# Editing a nanobody against a ribonuclease P protein

The nanobody covers a set of β-strands on the ribonuclease P protein component from Cytophagaceae, along with neighbouring loops and helices. This surface mixes hydrophobic side chains, charged groups and exposed backbone.

Target sequence: MDQRLRKTERLKSKKVIDQLFARNGKDILALFSYPLKVNALAGASTALPQVMVSVSKRNFKRAVDRNLLKRRLREAYRLHKEILLTNDQWPASIAIVYVAKDILPFADIEKKMKFMLKQLGKASNSASASITREE

Starting nanobody: QVQLQESGGGLVQPGGSLRLSCAASGFTLSDYGSYWVRQAPEKGLEWVSTISISGRYTYYKESVKGRFTVSRDNAKNTLYLQMNSLKPEDAAQYYCATFLLDKDGNYEDYRGQGTQVTVSS

Backbone model:
């Protein structure tokens, strides 16, 4: 598996980012494993996922700390994205957010990234569609 | 004020069925992603099932796929988990939960007190 994180794998579309975080927008899959929370575009894709990482400005006021954590998140994803990409399908767009108040070691972030990618792959390959009539 | 309340747990024999309910009050359940987790004694929380915000997509842990069905009734502001063909490994305290994460890392999440599911012969 190519472990590089190419520009085309970075989620940059403002429209898609707004959809991932809108309350009444496009369908969102949400998953949690401390210190990570994930919003993903519901449905299934075989195209290379677009991924963004985020670190709360509320929890980390210094840009240097946020950039350190973003680098750790991207590194962990880059090293282990094959866990997701060896499934039959996956979300097209993924937001990975660091929600701990402390700067955790890379090993802890890496362990939970691997777990989260596995759960995301399992969820994406168990997906079914239904119609909600109560609007 | 804001509350999730799970119900419908109980004792069943292997192969039996239960329907769990999760009534939300103080907020609109369909504005959030909703999911079921469970916890057996001395184990961590385990994700079971998720329903997307619109309710269009449902997702399941592999070991429960085909046996469990998550659904939501927006008029009753209630999330459901229909559990069929129950096995001893499904015995756990079941919780419903919600959250929505914004771009700034802010979120609101809620979880109820749980309801116990026991599977024994």
């Amino acid at each position: 598996m190519d472990q590089r994180l190419r520009k085309t794998e970075r989620l940059k579309s403002k429209k898609v980012i707004d959809q991932l975080f809108a309350r009444n927008g496009k369908d969102i899959l949400a998953l949690f494993s401390y210190p990570l929370k994930v919003n993903a575009l519901a449905g299934a894709s075989t195209a290379l996922p677009q991924v963004m990482v985020s670190v709360s400005k509320r929890n980390f006021k210094r840009a240097v700390d946020r950039n350190l954590l973003k680098r750790r998140l991207r590194e962990a994803y880059r090293l282990h994205k094959e866990i997701l990409l060896t499934n039959d399908q996956w979300p097209a767009s993924i937001a990975i957010v660091y929600v701990a108040k402390d700067i955790l070691p890379f090993a802890d972030i890496e362990k939970k990234m691997k777990f989260m990618l596995k759960q995301l792959g399992k969820a994406s390959n168990s997906a079914s569609a239904s119609i909600t009539r109560e609007e | 004020q804001v509350q999730l309340q799970e119900s419908g747990g109980g004792l069943v024999q292997p192969g039996g069925s239960l329907r769990l309910s999760c009534a939300a009050s103080g907020f609109t359940l369909s504005d959030y992603g909703s999911y079921w987790v469970r916890q057996a004694p001395e184990k961590g929380l385990e994700w079971v099932s998720t329903i997307s915000i619109s309710g269009r997509y449902t997702y399941y842990k592999e070991s429960v796929k085909g046996r469990f069905t998550v659904s939501r009734d927006n008029a009753k502001n209630t999330l459901y988990l229909q559990m069929n063909s129950l096995k001893p490994e499904d015995a756990a305290q079941y919780y419903c939960a919600t959250f929505l994460l914004d771009k700034d890392g802010n979120y609101e999440d809620y979880r109820g007190q749980g309801t116990q599911v026991t599977v024994s012969s």

All structures and binding outcomes here come from computational prediction, not measurement. Residues are numbered sequentially along each chain, without an antibody numbering scheme. Each round edits the reference, meaning the best design so far, and is compared with it.

## Round 1: S to N at position 52

Problem: What follows when a CDR2 hydroxyl becomes a longer amide?

Solution: Predicted affinity decreases sharply. The binder's S52 hydrogen-bonds to target D27, whereas the variant has no reliable binding pose. Asparagine can also donate hydrogen bonds, but its geometry may not suit this site.

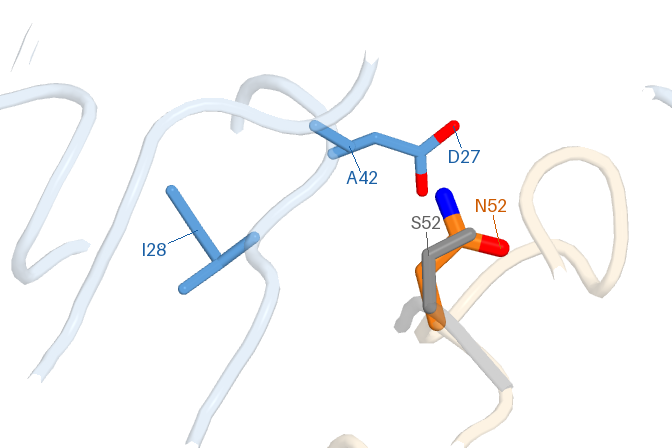
S to N at position 52 is shown near target D27, I28 and A42, with the old side chain gray, the new one orange and target residues blue. Dashes in these pictures mark polar contacts in a single prediction; the description keeps to bonds found in a majority of the models.

## Round 2: R to T at position 56, D to S at position 102

Problem: How does the binder fare with small polar residues replacing charges in CDR2 and CDR3?

Solution: Predicted affinity increases, and this variant becomes the reference. Binder R56 only grazes target D27 and the C-terminal tail, and T56 grazes D27 alone. Position 102 brushes target F21 before and after. Elsewhere, binder Y59 gains packing against target Q119 and K122, and binder N106 gains a hydrogen bond to the target's R58 backbone. The benefit may be indirect, and neither edit can be credited alone.

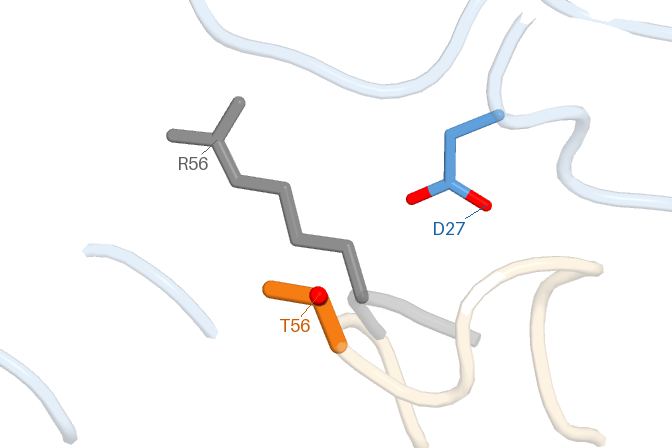
R to T at position 56 is shown beside target D27.

## Round 3: Y to V at position 57, F to L at position 99, N to Y at position 106

Problem: What if two aromatic rings are removed and another is added?

Solution: The predicted effect is strongly negative. In the reference, CDR2's Y57 lies against target A42 and G43, CDR3's F99 meets target A30, L31 and K37, and N106 bonds to the target backbone. The variant cannot be placed confidently, perhaps because valine and leucine cover less surface and tyrosine disturbs that bond.

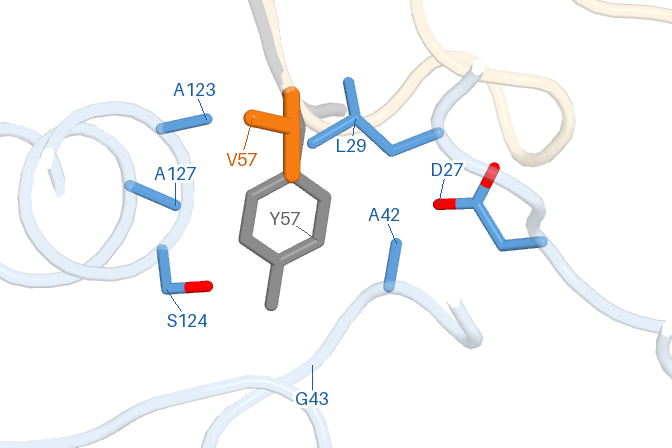
Y to V at position 57 is shown near target L29, A42 and G43.

## Round 4: L to Y at position 100, Y to F at position 107

Problem: What comes of adding one tyrosine to CDR3 and taking the hydroxyl off another?

Solution: Predicted affinity is much lower. Binder Y100 keeps the leucine's contact with target R23 and adds a hydrogen bond to the F21 backbone. However, binder F107 retains only target K37, losing S56, V99 and a backbone hydrogen bond to R58. Binder Y59 and G105 also lose contacts, suggesting a wider loosening that outweighs the new bond.

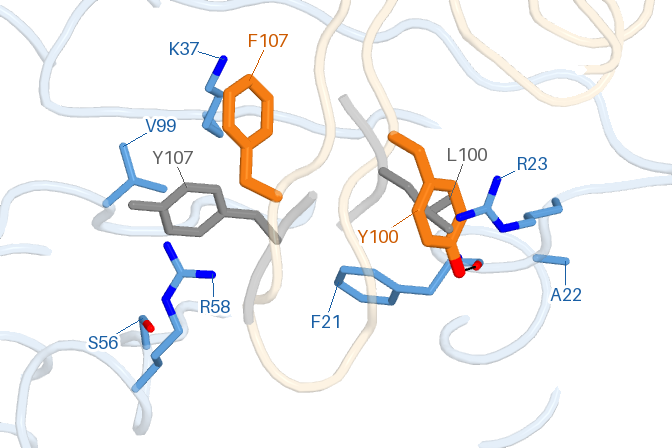
L to Y at position 100 and Y to F at position 107 appear with target F21, R23, K37 and R58.

## Round 5: Y to V at position 35

Problem: Does side-chain size matter at this CDR1 position?

Solution: The edit is predicted to be strongly deleterious. Binder Y35 only brushes target F32, and valine makes no lasting contact. Binder F99 picks up F32, while Y59 loses target Q119 and K122. So light a contact hardly explains the drop, though the tyrosine may support the surrounding loops.

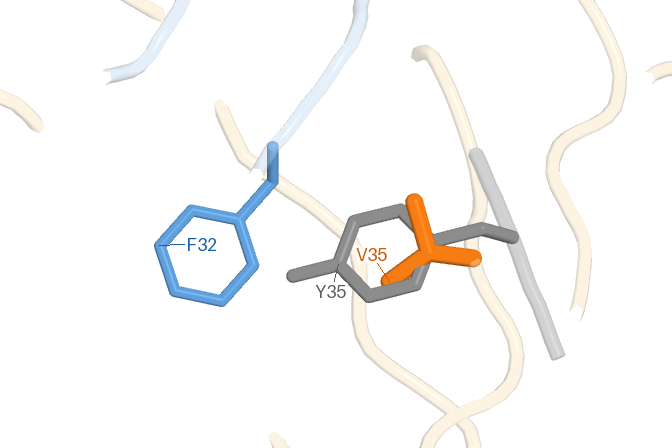
Y to V at position 35 is shown beside target F32.

## Round 6: I to V at position 53, N to D at position 106, D to E at position 109

Problem: How do close chemical relatives perform in CDR2 and CDR3?

Solution: Predicted affinity decreases greatly, and no dependable pose emerges. Binder I53 pairs its backbone with target I28 and packs against it, N106 bonds to the target's R58 backbone, and D109 forms a salt bridge with target K37. Small changes in reach or charge could upset any of these.

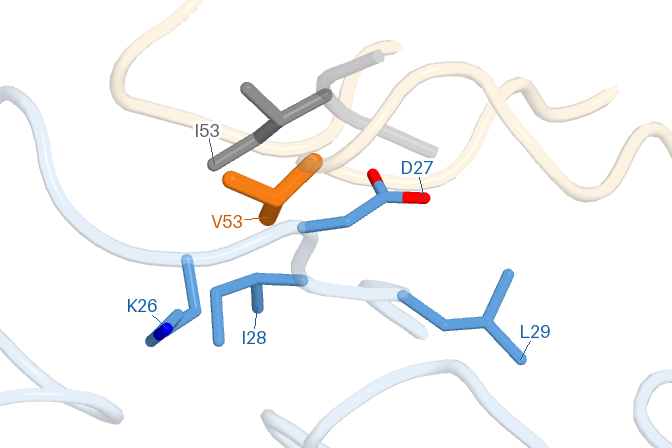
I to V at position 53 is shown with target D27, I28 and L29.

## Round 7: S to H at position 52, Y to Q at position 59, S to M at position 102

Problem: What do new polar groups in CDR2 and a methionine in CDR3 bring?

Solution: Predicted affinity is lower. Binder H52 gives up the bond to target D27 for one to the A30 backbone and packs against L29 and L31. Binder Q59 trades packing against target Q119 and K122 for hydrogen bonds to Q119 and contact with A123. M102 stays peripheral. Despite other gains, binder Y57, K103 and Y107 lose contacts, so the new bonds apparently fail to compensate.

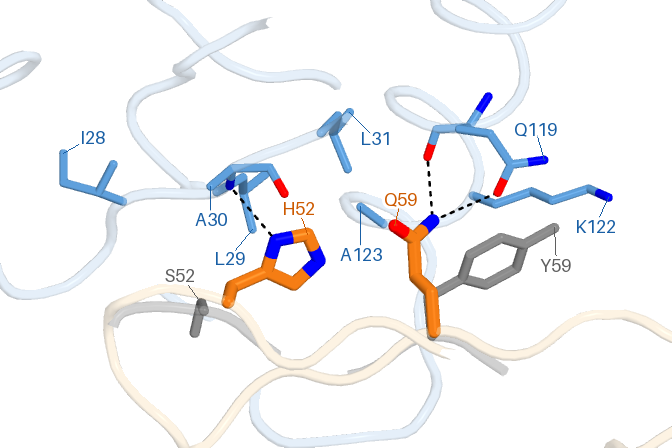
S to H at position 52 and Y to Q at position 59 appear with target L29, A30, L31 and Q119.

## Round 8: D to Y at position 31, I to R at position 53

Problem: What happens with an aromatic ring in CDR1 and a positive charge in CDR2?

Solution: The pair is predicted to be highly deleterious, leaving the pose uncertain. In the reference, binder D31 rests against target R23, and binder I53 lies along the strand at I28. Arginine may suit that hydrophobic contact poorly, although this round does not separate the edits.

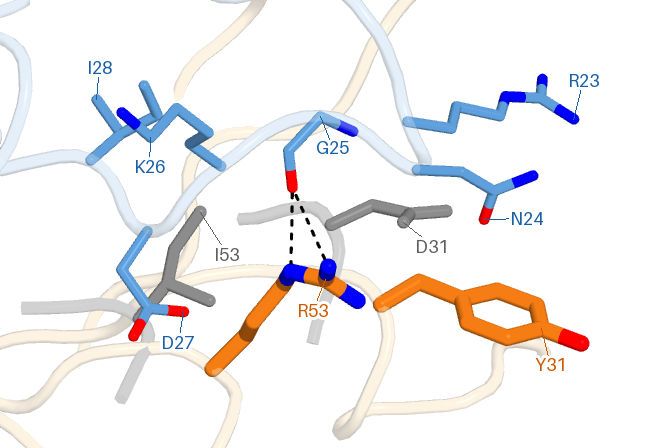
D to Y at position 31 and I to R at position 53 appear with target R23, D27 and I28.

## Round 9: T to N at position 56, F to L at position 99, L to S at position 101

Problem: How do smaller CDR3 side chains fare alongside a CDR2 amide?

Solution: Predicted affinity is far lower, with no trustworthy pose. Binder T56 makes little contact, but F99 covers the target's strands and L101 sits among target F21, K37, N39 and V97. Shrinking both probably leaves hydrophobic surface uncovered.

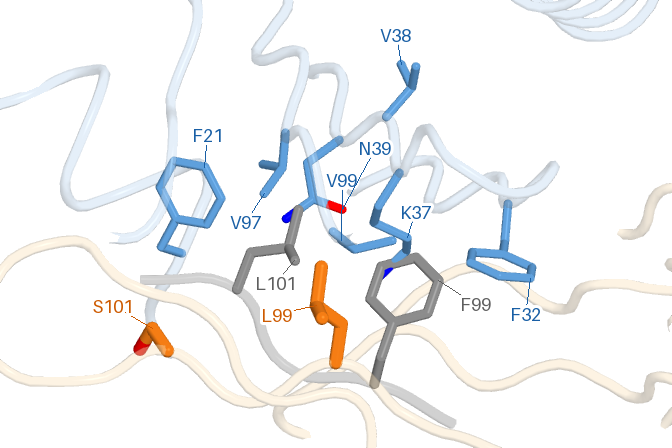
F to L at position 99 and L to S at position 101 appear with target F21, K37, N39 and V97.

## Round 10: F to Y at position 99, L to K at position 101, S to D at position 102

Problem: What if this stretch of CDR3 becomes more polar?

Solution: The predicted effect is large and negative, and the binder's placement is unresolved. Binder S102 scarcely meets target F21, so the likelier cost is burying a hydroxyl and a charge where F99 and L101 pack, beside the target's positive K37.

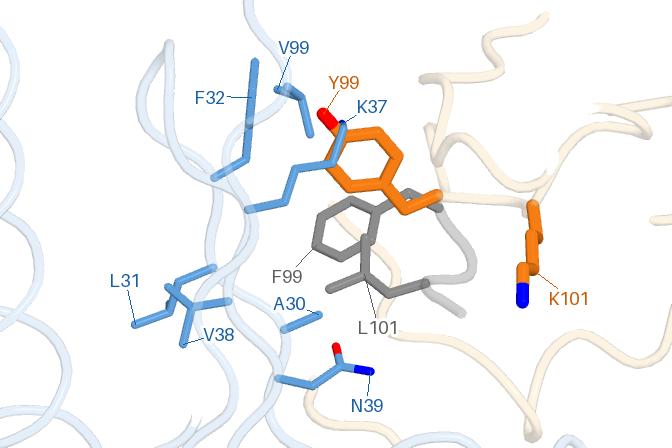
F to Y at position 99 and L to K at position 101 appear with target A30, L31, K37 and N39.

## Round 11: S to D at position 102, D to N at position 104, N to R at position 106

Problem: What does redistributing charge along CDR3 do?

Solution: Predicted affinity decreases steeply, without a convincing pose. In the reference, binder D104 lies against target K57 and binder N106 bonds to the R58 backbone. Removing an acid and adding arginine beside this basic target loop may create repulsion.

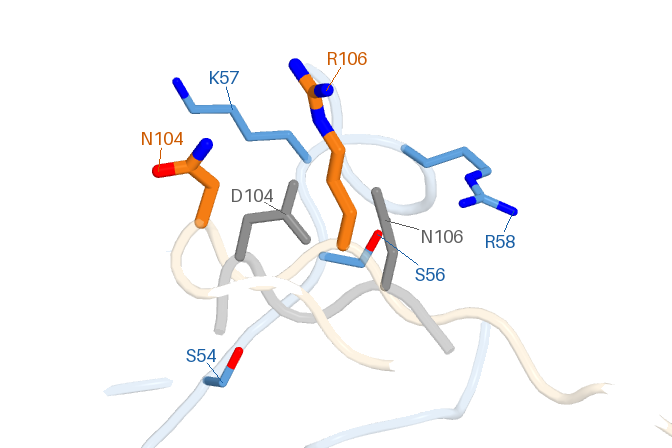
D to N at position 104 and N to R at position 106 appear with target S54, S56, K57 and R58.

## Round 12: L to W at position 101

Problem: How does a larger hydrophobic residue fare here in CDR3?

Solution: Tryptophan is predicted to be severely deleterious. The leucine nestles among target F21, K37, N39 and V97, whereas the variant finds no reliable pose. The space probably cannot accommodate a rigid double ring.

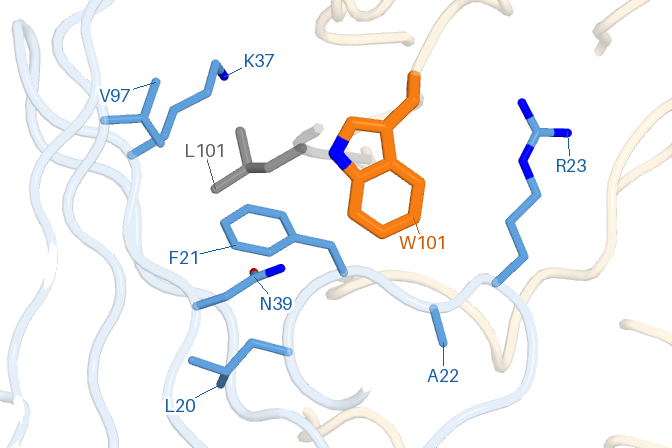
L to W at position 101 is shown among target F21, K37, N39 and V97.

## Round 13: D to Y at position 31, Y to L at position 59, S to D at position 102

Problem: What results from editing all three CDRs together?

Solution: Predicted affinity is higher, and these edits enter the reference. Binder L59 keeps the tyrosine's contacts with target Q119 and K122 and adds L31 and A123, plausibly fitting better between helix and strand. Binder Y31 keeps target R23 and adds N24, while binder Y57 gains N125. Position 102, aspartate again, still just brushes target F21. No single edit can claim the gain.

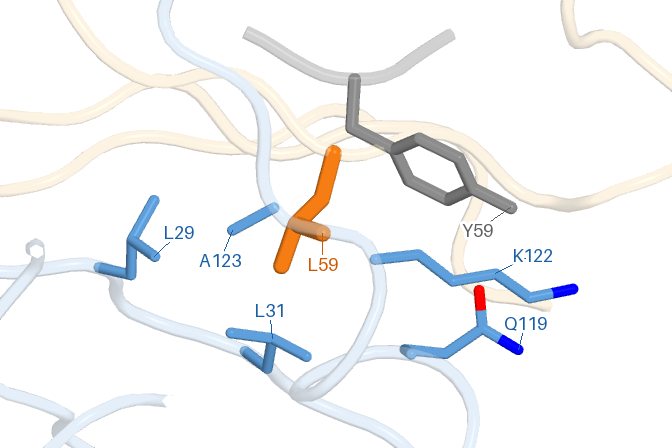
Y to L at position 59 is shown with target L31, Q119, K122 and A123.

## Round 14: S to R at position 52, F to M at position 99

Problem: What is the effect of long, flexible side chains in CDR2 and CDR3?

Solution: Predicted affinity is much lower, and the pose becomes uncertain. Binder S52 bonds to target D27 and touches L29, while binder F99 covers A30, L31 and K37. Arginine complements D27 in charge but may not fit, and methionine lacks the ring's flat face.

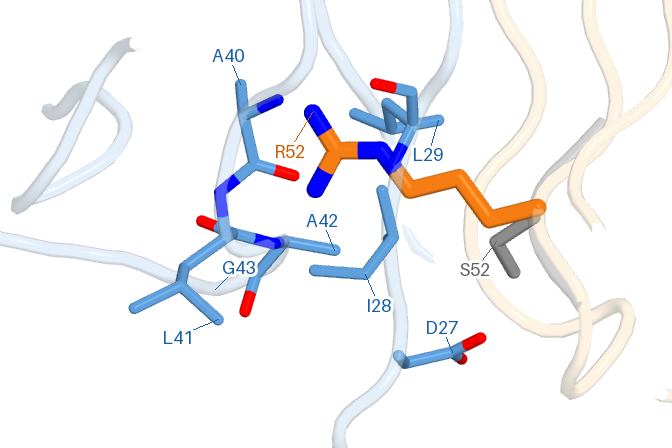
S to R at position 52 is shown near target D27, I28 and L29.

## Round 15: T to N at position 58

Problem: What happens when a branched CDR2 residue gives way to an amide?

Solution: The edit is predicted to be beneficial and joins the reference. Binder N58 keeps the backbone pairing with target S124 and adds another hydrogen bond to it, also through its own backbone. Binder T50 gains packing against target L31. Asparagine may help by letting the main chain settle against the target loop.

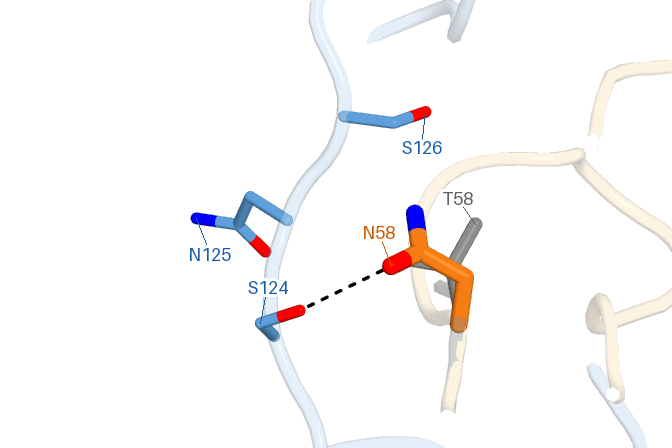
T to N at position 58 is shown beside target S124, N125 and S126.

## Round 16: Y to M at position 31, S to P at position 52, Y to M at position 57

Problem: How do CDR1 and CDR2 respond to two methionines and a proline?

Solution: A large decrease in predicted affinity follows, with no settled pose. In the reference, binder Y31 rests against target R23, S52 bonds to target D27, and Y57 covers target A42 and G43. Proline cannot donate that bond, and the methionines may pack less well than rings.

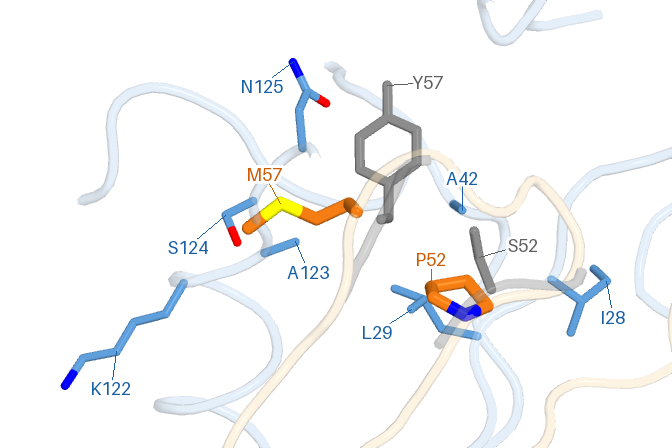
S to P at position 52 and Y to M at position 57 appear with target I28, L29 and A42.

## Round 17: T to N at position 56, L to F at position 59, F to Q at position 99

Problem: What if CDR2 gains an amide and a ring while CDR3 trades a ring for an amide?

Solution: The predicted effect is strongly negative, and the variant cannot be placed reliably. In the current reference, binder T56 pairs with the target's S126 backbone, L59 sits between helix and strand, and F99 now meets target K37, V38, N39 and V97. Glutamine may weaken that hydrophobic packing, though the other edits could contribute.

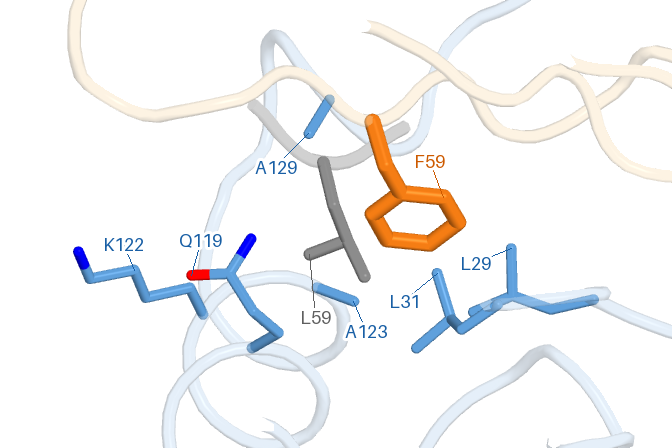
L to F at position 59 is shown with target L31, Q119, K122 and A123.

## What this target wants from a binder

The best design is the round 15 variant, whose predicted affinity is far higher than the start's. It carries D to Y at position 31, R to T at position 56, T to N at position 58 and Y to L at position 59.

Final nanobody: QVQLQESGGGLVQPGGSLRLSCAASGFTLSYYGSYWVRQAPEKGLEWVSTISISGTYNLYKESVKGRFTVSRDNAKNTLYLQMNSLKPEDAAQYYCATFLLDKDGNYEDYRGQGTQVTVSS

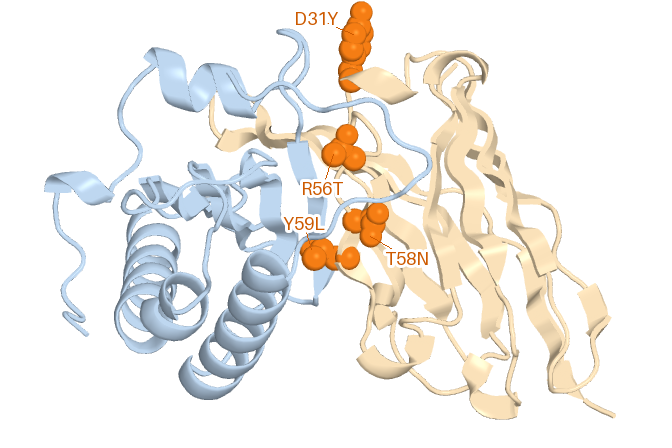
The final complex shows the target in pale blue and the binder in pale orange, with side chains that differ from the start as orange spheres.

In CDR2, the predictions favor serine at 52 and 54 to bond with target D27, isoleucine at 53 against target I28, and tyrosine at 57 over target A42 and G43. They also favor T56 and N58 pairing with the backbone of the target's C-terminal loop, and leucine at 59 between helix and strand.

In CDR3, they favor phenylalanine at 99 and leucine at 101 on the hydrophobic patch around target V97, tyrosine at 107 near target R58, and aspartate at 109 opposite target K37. In CDR1, they favor tyrosines at 31 and 35, which in the final complex meet target R23 and the strand bearing F32, respectively.

Single edits argue against asparagine at 52, valine at 35 and tryptophan at 101. Combined edits suggest, less directly, avoiding polar residues at 99 and 101 and added positive charge near target K57 and R58. Overall, the predictions favor added contacts that leave the existing packing and backbone bonds largely intact.